Nanobody substitutions at the surface of an SRPBCC family protein

The site on this SRPBCC family protein from Hypocreomycetidae posed a mixed chemical problem. Its helix, strand and loop residues placed hydrophobic side chains among charges of both signs, so a binder had to cover nonpolar surface without leaving buried polar groups unpaired.

Target sequence: MPATSKFVTRYASVVDVPVRNIWGLLASWGSERLWMPECTFSSLEGFGIGSIRELLFTNRPGITIRETLVAIDIENYTIRFKVDISVIQDALQYGNIKLTPVSETQTEVVWWGESDLDDETLKESLDKLYESFNIAIAEKLKA

Starting nanobody sequence: DVQLQASGGGSVQAGGSLRLSCVASQNSLLAYISGWYRQVPGSQRERVALIGPIYTNYAGSVEGRFTISRDNAKNSIYLQMNNLKPEDSAVYYCRASYKYVYWGQGTQVTVSS

The predicted pose of the binder on its target:
């Protein structure tokens, strides 16, 4: 029977940046070296839906993170991507982003994760990761 | 039989240092989410440090004093413990996930004042 992913966790915070600026950063698939913490390499294979960003991090030698763009919706400010970690086989992991303007200068940035991995620490790990991403976005785009 | 083997525990005076090691018997066991927990008798195991594919996480009580690292070529993770305090005394367990959750047998750390 095919494996299915399940909801793991949701993290949300308000970032003092207009929605279009955050969208421009996050939708620039393959440019993650510019903003992701500890990221030293990012690249893009292909175009649009099905394109794959490849990410390397200083604190994870020997591990390659490849993420496939599954869905992108500019009208609703959503992105969905599949996560593949070089040393993990036969796992389903997805990341999701939704941006919602709170005002002309503030945006709610929501991340949520899905996985078929049965590891109770995955929630805490993703919560910390997503928090770090919102902090990094705010820092990168502050006026 | 034993999938994760922790070592490096011992006795040390307060202010001292120890380095714990955890070696996996199979490739990739420590390469996803892995780390260290500790337990004193009568308490639940508490997280000390985690290392994932992208980030690390430390308990507030050890941040700035402990450093987790990973060497995928040696199938190992490490915990460098500096400026040890008596309250750091515990059995330290390494933990790994790769499809399933695995625990090491633990190594005793005792810090005397």
């Amino acid at each position: 029977m095919p494996a299915t992913s399940k909801f793991v966790t949701r993290y949300a915070s308000v970032v003092d940046v207009p929605v279009r600026n955050i969208w421009g950063l996050l939708a620039s698939w393959g440019s993650e070296r510019l903003w992701m913490p500890e990221c030293t390499f990012s690249s893009l294979e292909g175009f649009g839906i099905g394109s794959i960003r490849e990410l390397l991090f200083t604190n994870r030698p020997g591990i390659t993170i490849r993420e496939t763009l599954v869905a992108i919706d500019i009208e609703n400010y959503t992105i969905r991507f599949k996560v593949d970690i070089s040393v993990i086989q036969d796992a389903l992991q997805y990341g999701n982003i939704k941006l919602t303007p709170v005002s002309e200068t503030q945006t709610e940035v929501v991340w949520w994760g899905e996985s078929d991995l049965d590891d109770e620490t995955l929630k805490e790990s993703l919560d910390k990761l997503y928090e770090s991403f919102n902090i990094a976005i705010a820092e990168k785009l502050k006026a | 039989d034993v999938q994760l083997q922790a070592s490096g525990g011992g006795s040390v005076q307060a202010g001292g240092s120890l380095r714990l090691s955890c070696v996996a018997s199979q490739n990739s066991l420590l390469a996803y989410i892995s780390g260290w927990y500790r337990q004193v008798p009568g308490s639940q195991r508490e997280r000390v440090a985690l290392i994932g594919p992208i980030y690390t996480n430390y308990a507030g009580s050890v941040e700035g004093r402990f450093t987790i690292s990973r060497d995928n070529a040696k199938n190992s993770i490490y915990l460098q413990m500096n400026n040890l305090k008596p309250e750091d005394s515990a059995v330290y367990y390494c933990r790994a996930s790769y499809k399933y959750v695995y625990w090491g047998q633990g190594t005793q750390v005792t810090v005397s004042s």

All structures and effects described here were predicted, and none was measured. Residues are numbered sequentially along each chain, not by an antibody scheme. Each variant was made from the best design so far, called the parent sequence, and compared with it.

The first variant combined Y55M in CDR2 with K99S in CDR3. The starting nanobody had no reliable binding pose, so neither original residue had assignable contacts. The variant ranked worse and was discarded. Its own pose was also uncertain, leaving no structural explanation.

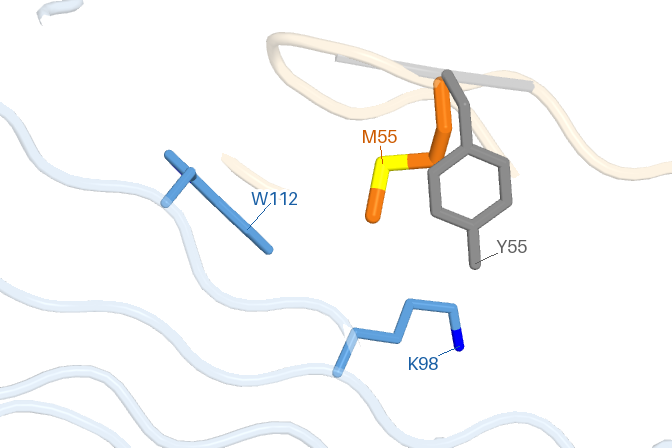
Y55M is shown near target K98 and W112, with the old binder laid onto the new pose, the old side chain in gray, the new one in orange and target residues in blue. Here and below, any dashes link polar atoms that lie close in one sampled model; a bond that most other predictions lack is treated as absent in the text.

Y55Q/T56D changed adjacent CDR2 residues of the same unplaced starting design. Predicted affinity increased, and the variant became the parent sequence. D56 formed a salt bridge with target R60, while Q55 hydrogen-bonded to that arginine through the backbone and lay against target K128 and L129. Charge pairing plausibly helped to locate the loop, although neither substitution was tested alone.

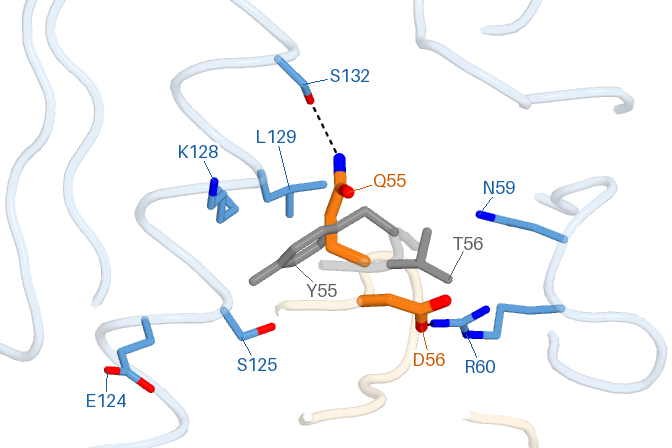
Y55Q/T56D is shown with target N59, R60, K128, L129 and S132.

I33G/Y98E altered CDR1 and CDR3. I33 had rested on target T121 and L122, and Y98 had contacted target I88 and Q89, with a hydrogen bond to the Q89 backbone. The pair was predicted to be very harmful and was dropped. No dependable pose remained, perhaps because both substitutions removed nonpolar surface from the interface.

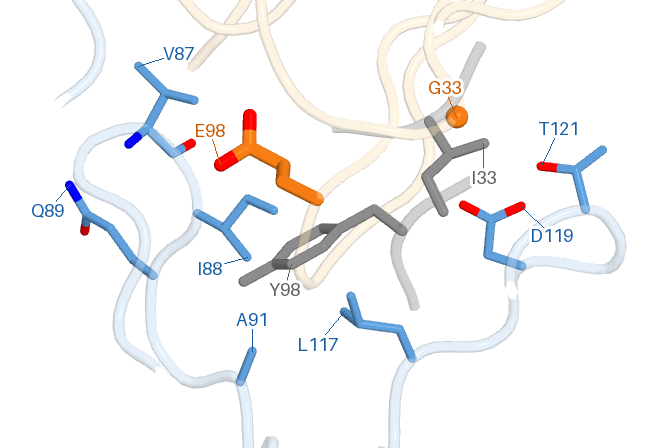
Y98E and I33G are shown with target I88, Q89, D119 and T121.

I51S replaced a CDR2 isoleucine that leaned against target R60. This variant ranked better and was carried forward. S51 hydrogen-bonded to R60, although binder I54 lost its backbone hydrogen bond to the same residue. A small hydroxyl side chain probably suited the charged guanidinium group better than a branched hydrocarbon did.

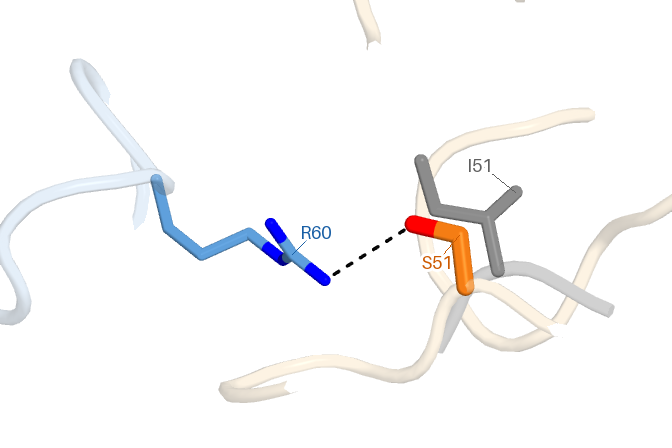
I51S is shown beside target R60.

In S28N/P53Q, the original CDR1 serine only grazed target V87, while the CDR2 proline touched target I85 and shared a backbone hydrogen bond with R60. Predicted affinity increased greatly, and both substitutions were kept. N28 made fuller contact with V87. Q53 retained the proline's contacts and added a hydrogen bond to target Q93 and a backbone hydrogen bond to target S125. Elsewhere, binder Y98 moved its hydrogen bond from the backbone of target Q89 to that of V87. Replacing proline frees a backbone NH, which may have helped, but the two contributions were not separated.

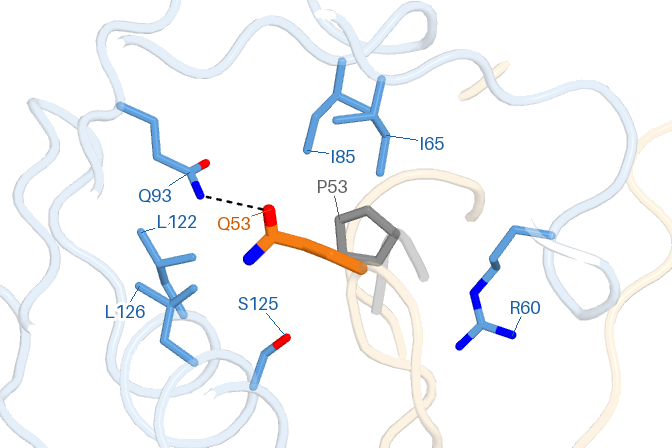
P53Q is shown with target R60, I85, Q93 and S125.

Y32K/D56Y came next. Y32 in CDR1 had nestled among target I85, I88 and L117 and hydrogen-bonded to Q93, and D56 had paired with target R60. The variant ranked far worse and was set aside. It could not be placed reliably. Putting a charge among hydrophobic residues and removing a salt bridge were both plausible causes.

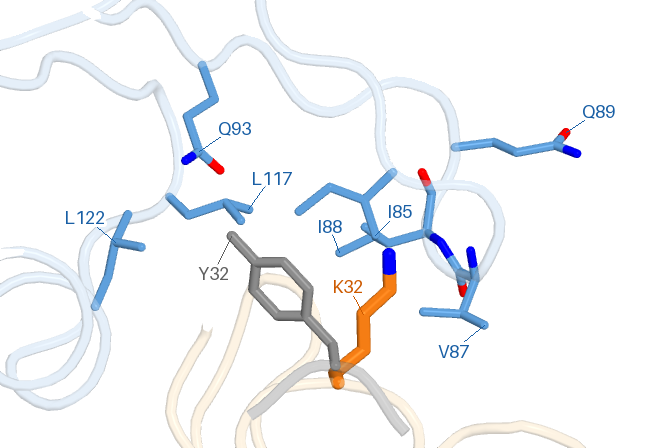
Y32K is shown with target I85, I88, Q93 and L117, with the variant laid onto the earlier design's pose.

A31L/Y32F/G52P changed the same tyrosine, along with A31, which touched target V87, and G52, whose backbone bonded to target R60. These substitutions were predicted to destabilize the complex severely and were not kept. The pose again became uncertain. Crowding by leucine, loss of the tyrosine hydroxyl or a proline constraint on CDR2 could each have contributed.

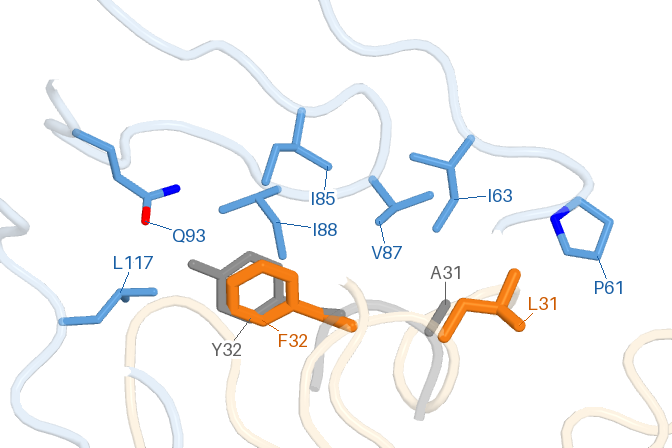
Y32F and A31L are shown with target I85, V87, I88 and Q93.

G52F alone replaced the glycine that bonded to target R60. Predicted affinity decreased sharply, so glycine stayed. The phenylalanine reached target L122, S125 and L126, but binder I33 lost contact with target T121, binder L50 with target E124, and binder Q53 lost its bond to target Q93. The ring apparently found room at the expense of its neighbors.

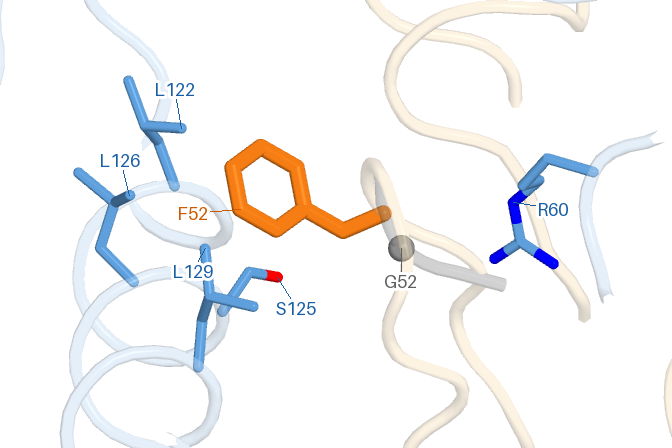
G52F is shown with target R60, L122, S125 and L126.

I33L exchanged the CDR1 isoleucine on target T121 and L122 for its isomer. The substitution was predicted to be harmful and was rejected. Leucine touched the same residues, yet binder Q55 and K99 drew away from target K128 and I88, respectively, and binder Y98 lost its bond to target V87. The local contacts did not explain the result, though altered branching may have shifted how the nanobody sat.

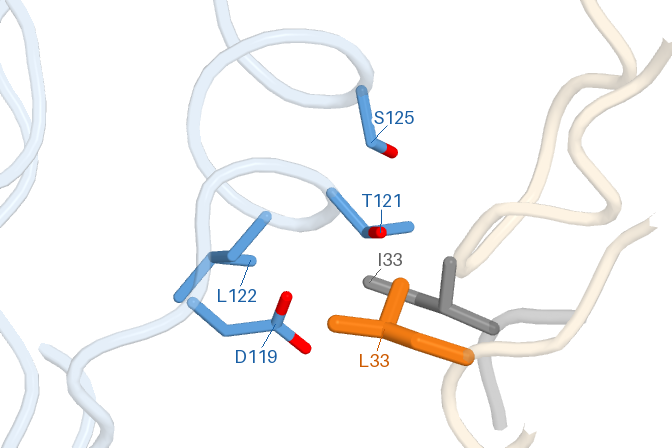
I33L is shown with target D119, T121, L122 and S125.

I54M/S97G involved CDR2 and CDR3. I54 had fitted against target F57, I65 and L129, with a backbone hydrogen bond to N59, and S97 had hydrogen-bonded to target D119. The variant ranked worse, leaving the parent sequence unchanged. Methionine kept the hydrophobic contacts but not the N59 bond, and glycine made no persistent contact. Binder S51 and Q53 also lost hydrogen bonds to target R60, suggesting that the polar network around CDR2 had loosened.

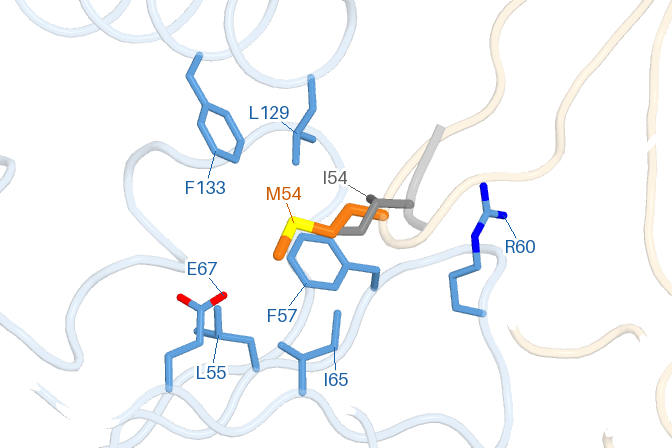
I54M is shown with target F57, R60, I65 and L129.

G52S/S97A made small changes to the residues bonded to target R60 and D119, respectively. A large decrease in predicted affinity followed, and neither was retained. S52 preserved the backbone bond, whereas A97 touched D119 without hydrogen bonding. Other contacts were both gained and lost, including loss of the bond between binder Q53 and target S125. The missing hydroxyl at 97 or a need for glycine at 52 may have mattered, but the contacts did not account for the size of the effect.

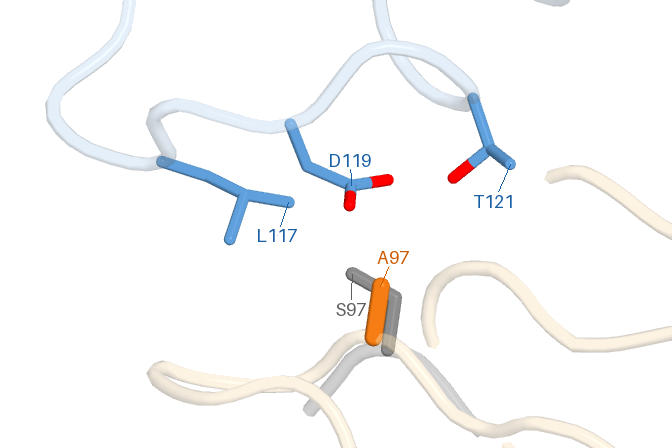
S97A is shown with target L117, D119 and T121.

L50F/G52F/Q55E lay entirely within CDR2. L50 had contacted target T121, E124 and S125, and G52 and Q55 had made backbone bonds to target R60. Q55 had also touched target K128 and bonded to S132. The combination was predicted to be strongly harmful and was discarded. No trustworthy pose emerged. G52F had been very unfavorable alone, so little could be inferred about the other two substitutions.

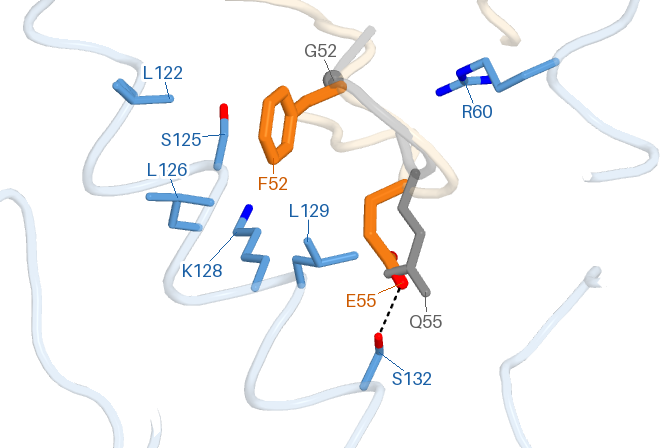
Q55E and G52F are shown with target R60, S125, K128 and S132.

Y32N/L50I/N57L replaced the tyrosine among target I85, I88 and L117, the leucine along target T121, E124 and S125, and a CDR2 asparagine beside target K128. It ranked far worse than the parent sequence, which was retained. L57 spread across target E124, S125 and K128, but N32 kept only I88, and I50 scarcely reached T121. Lost packing at binder positions 32 and 50 probably outweighed any gain.

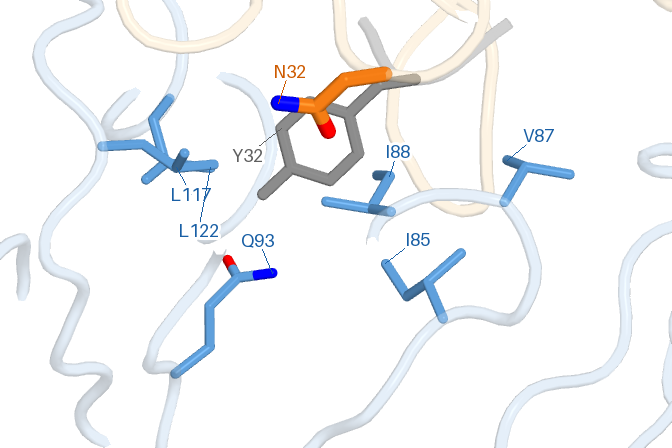
Y32N is shown with target I85, I88, Q93 and L117.

I33L/L50V/S97R changed two residues lying on the target helix around T121 and the serine bonded to target D119. The set was predicted to destabilize the complex greatly and was not adopted. R97 formed a salt bridge with D119 and touched target L117, and L33 kept its helix contacts, but V50 retained only T121. Binder Y32 and I54 lost contact with target L117 and I65, respectively. The new charge pair seemingly could not offset poorer packing, and I33L had already been unfavorable alone.

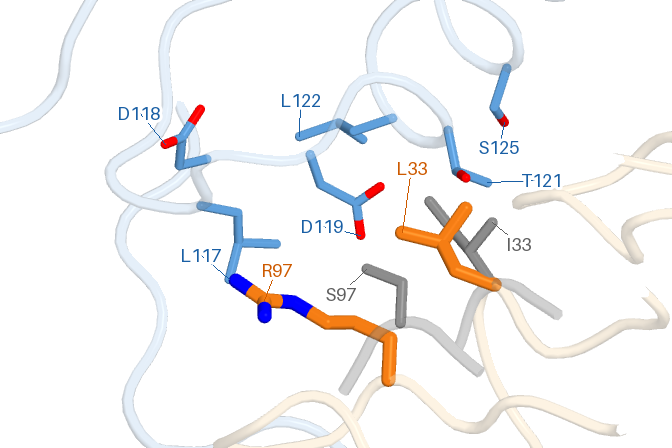
I33L and S97R are shown with target L117, D119, T121 and L122.

Q53V/Q55Y/N57Q returned to CDR2. Besides their backbone bonds, Q53 had engaged target I85 and Q93, and Q55 target K128 and S132, while N57 had touched K128. The combination was predicted to be helpful and was kept. V53 gave up I85 and Q93 but held the backbone bonds to target R60 and S125. Y55 preserved the glutamine's hydrogen bonds and lay across target K128, L129 and S132, and Q57 remained on K128. In CDR3, K99 gained a salt bridge with target D90, and V101 reached target D119. Broader coverage of the helix by tyrosine was a likely benefit, though its effect was not isolated.

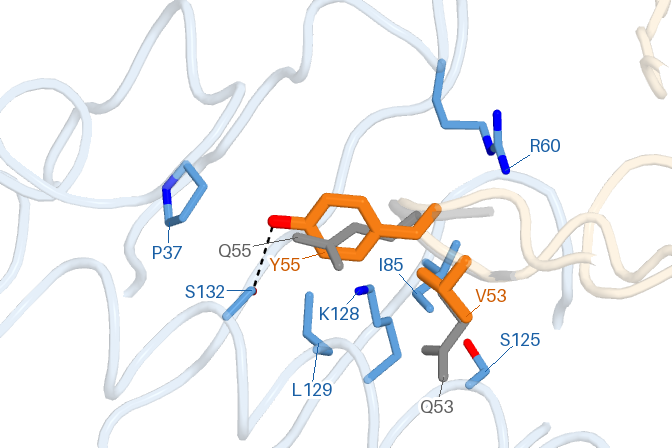
Q55Y and Q53V are shown with target R60, I85, S125, K128, L129 and S132.

This last variant was the best overall, ranking far better than the start and having a confidently predicted interface. It carried S28N/I51S/P53V/T56D/N57Q, with position 55 restored to tyrosine.

Final nanobody sequence: DVQLQASGGGSVQAGGSLRLSCVASQNNLLAYISGWYRQVPGSQRERVALSGVIYDQYAGSVEGRFTISRDNAKNSIYLQMNNLKPEDSAVYYCRASYKYVYWGQGTQVTVSS

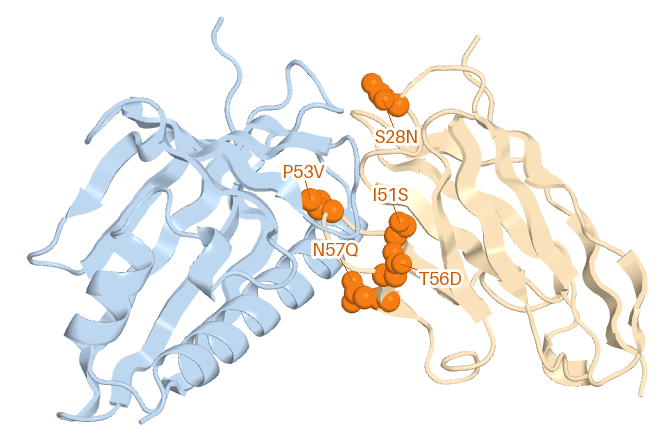
The final complex is shown with the target in pale blue, the binder in pale orange and side chains that differ from the start as orange spheres.

Taken together, the predictions favored a CDR2 that surrounded target R60 with polar partners: a small hydroxyl at binder position 51, an acid at 56 and backbone hydrogen bonds from 52, 53 and 55. Glutamine and valine both preserved those bonds at 53. Around this center, the favored design placed binder Y32 among target I85, I88 and L117, binder I54 against target F57 and L129, and aliphatic I33 and L50 and aromatic Y55 along the target helix. Binder Y98 covered target I88, while binder R47, R95, S97 and K99 met the target acids E124, D119 and D90.

The clearest things to avoid were bulk at position 52, where every variant lacking glycine ranked far worse, and leucine in place of I33. Replacing Y32, L50 or S97 was also consistently disfavored, although only in combination with other substitutions. Added contacts were not predicted to help where the existing packing along the helix was lost.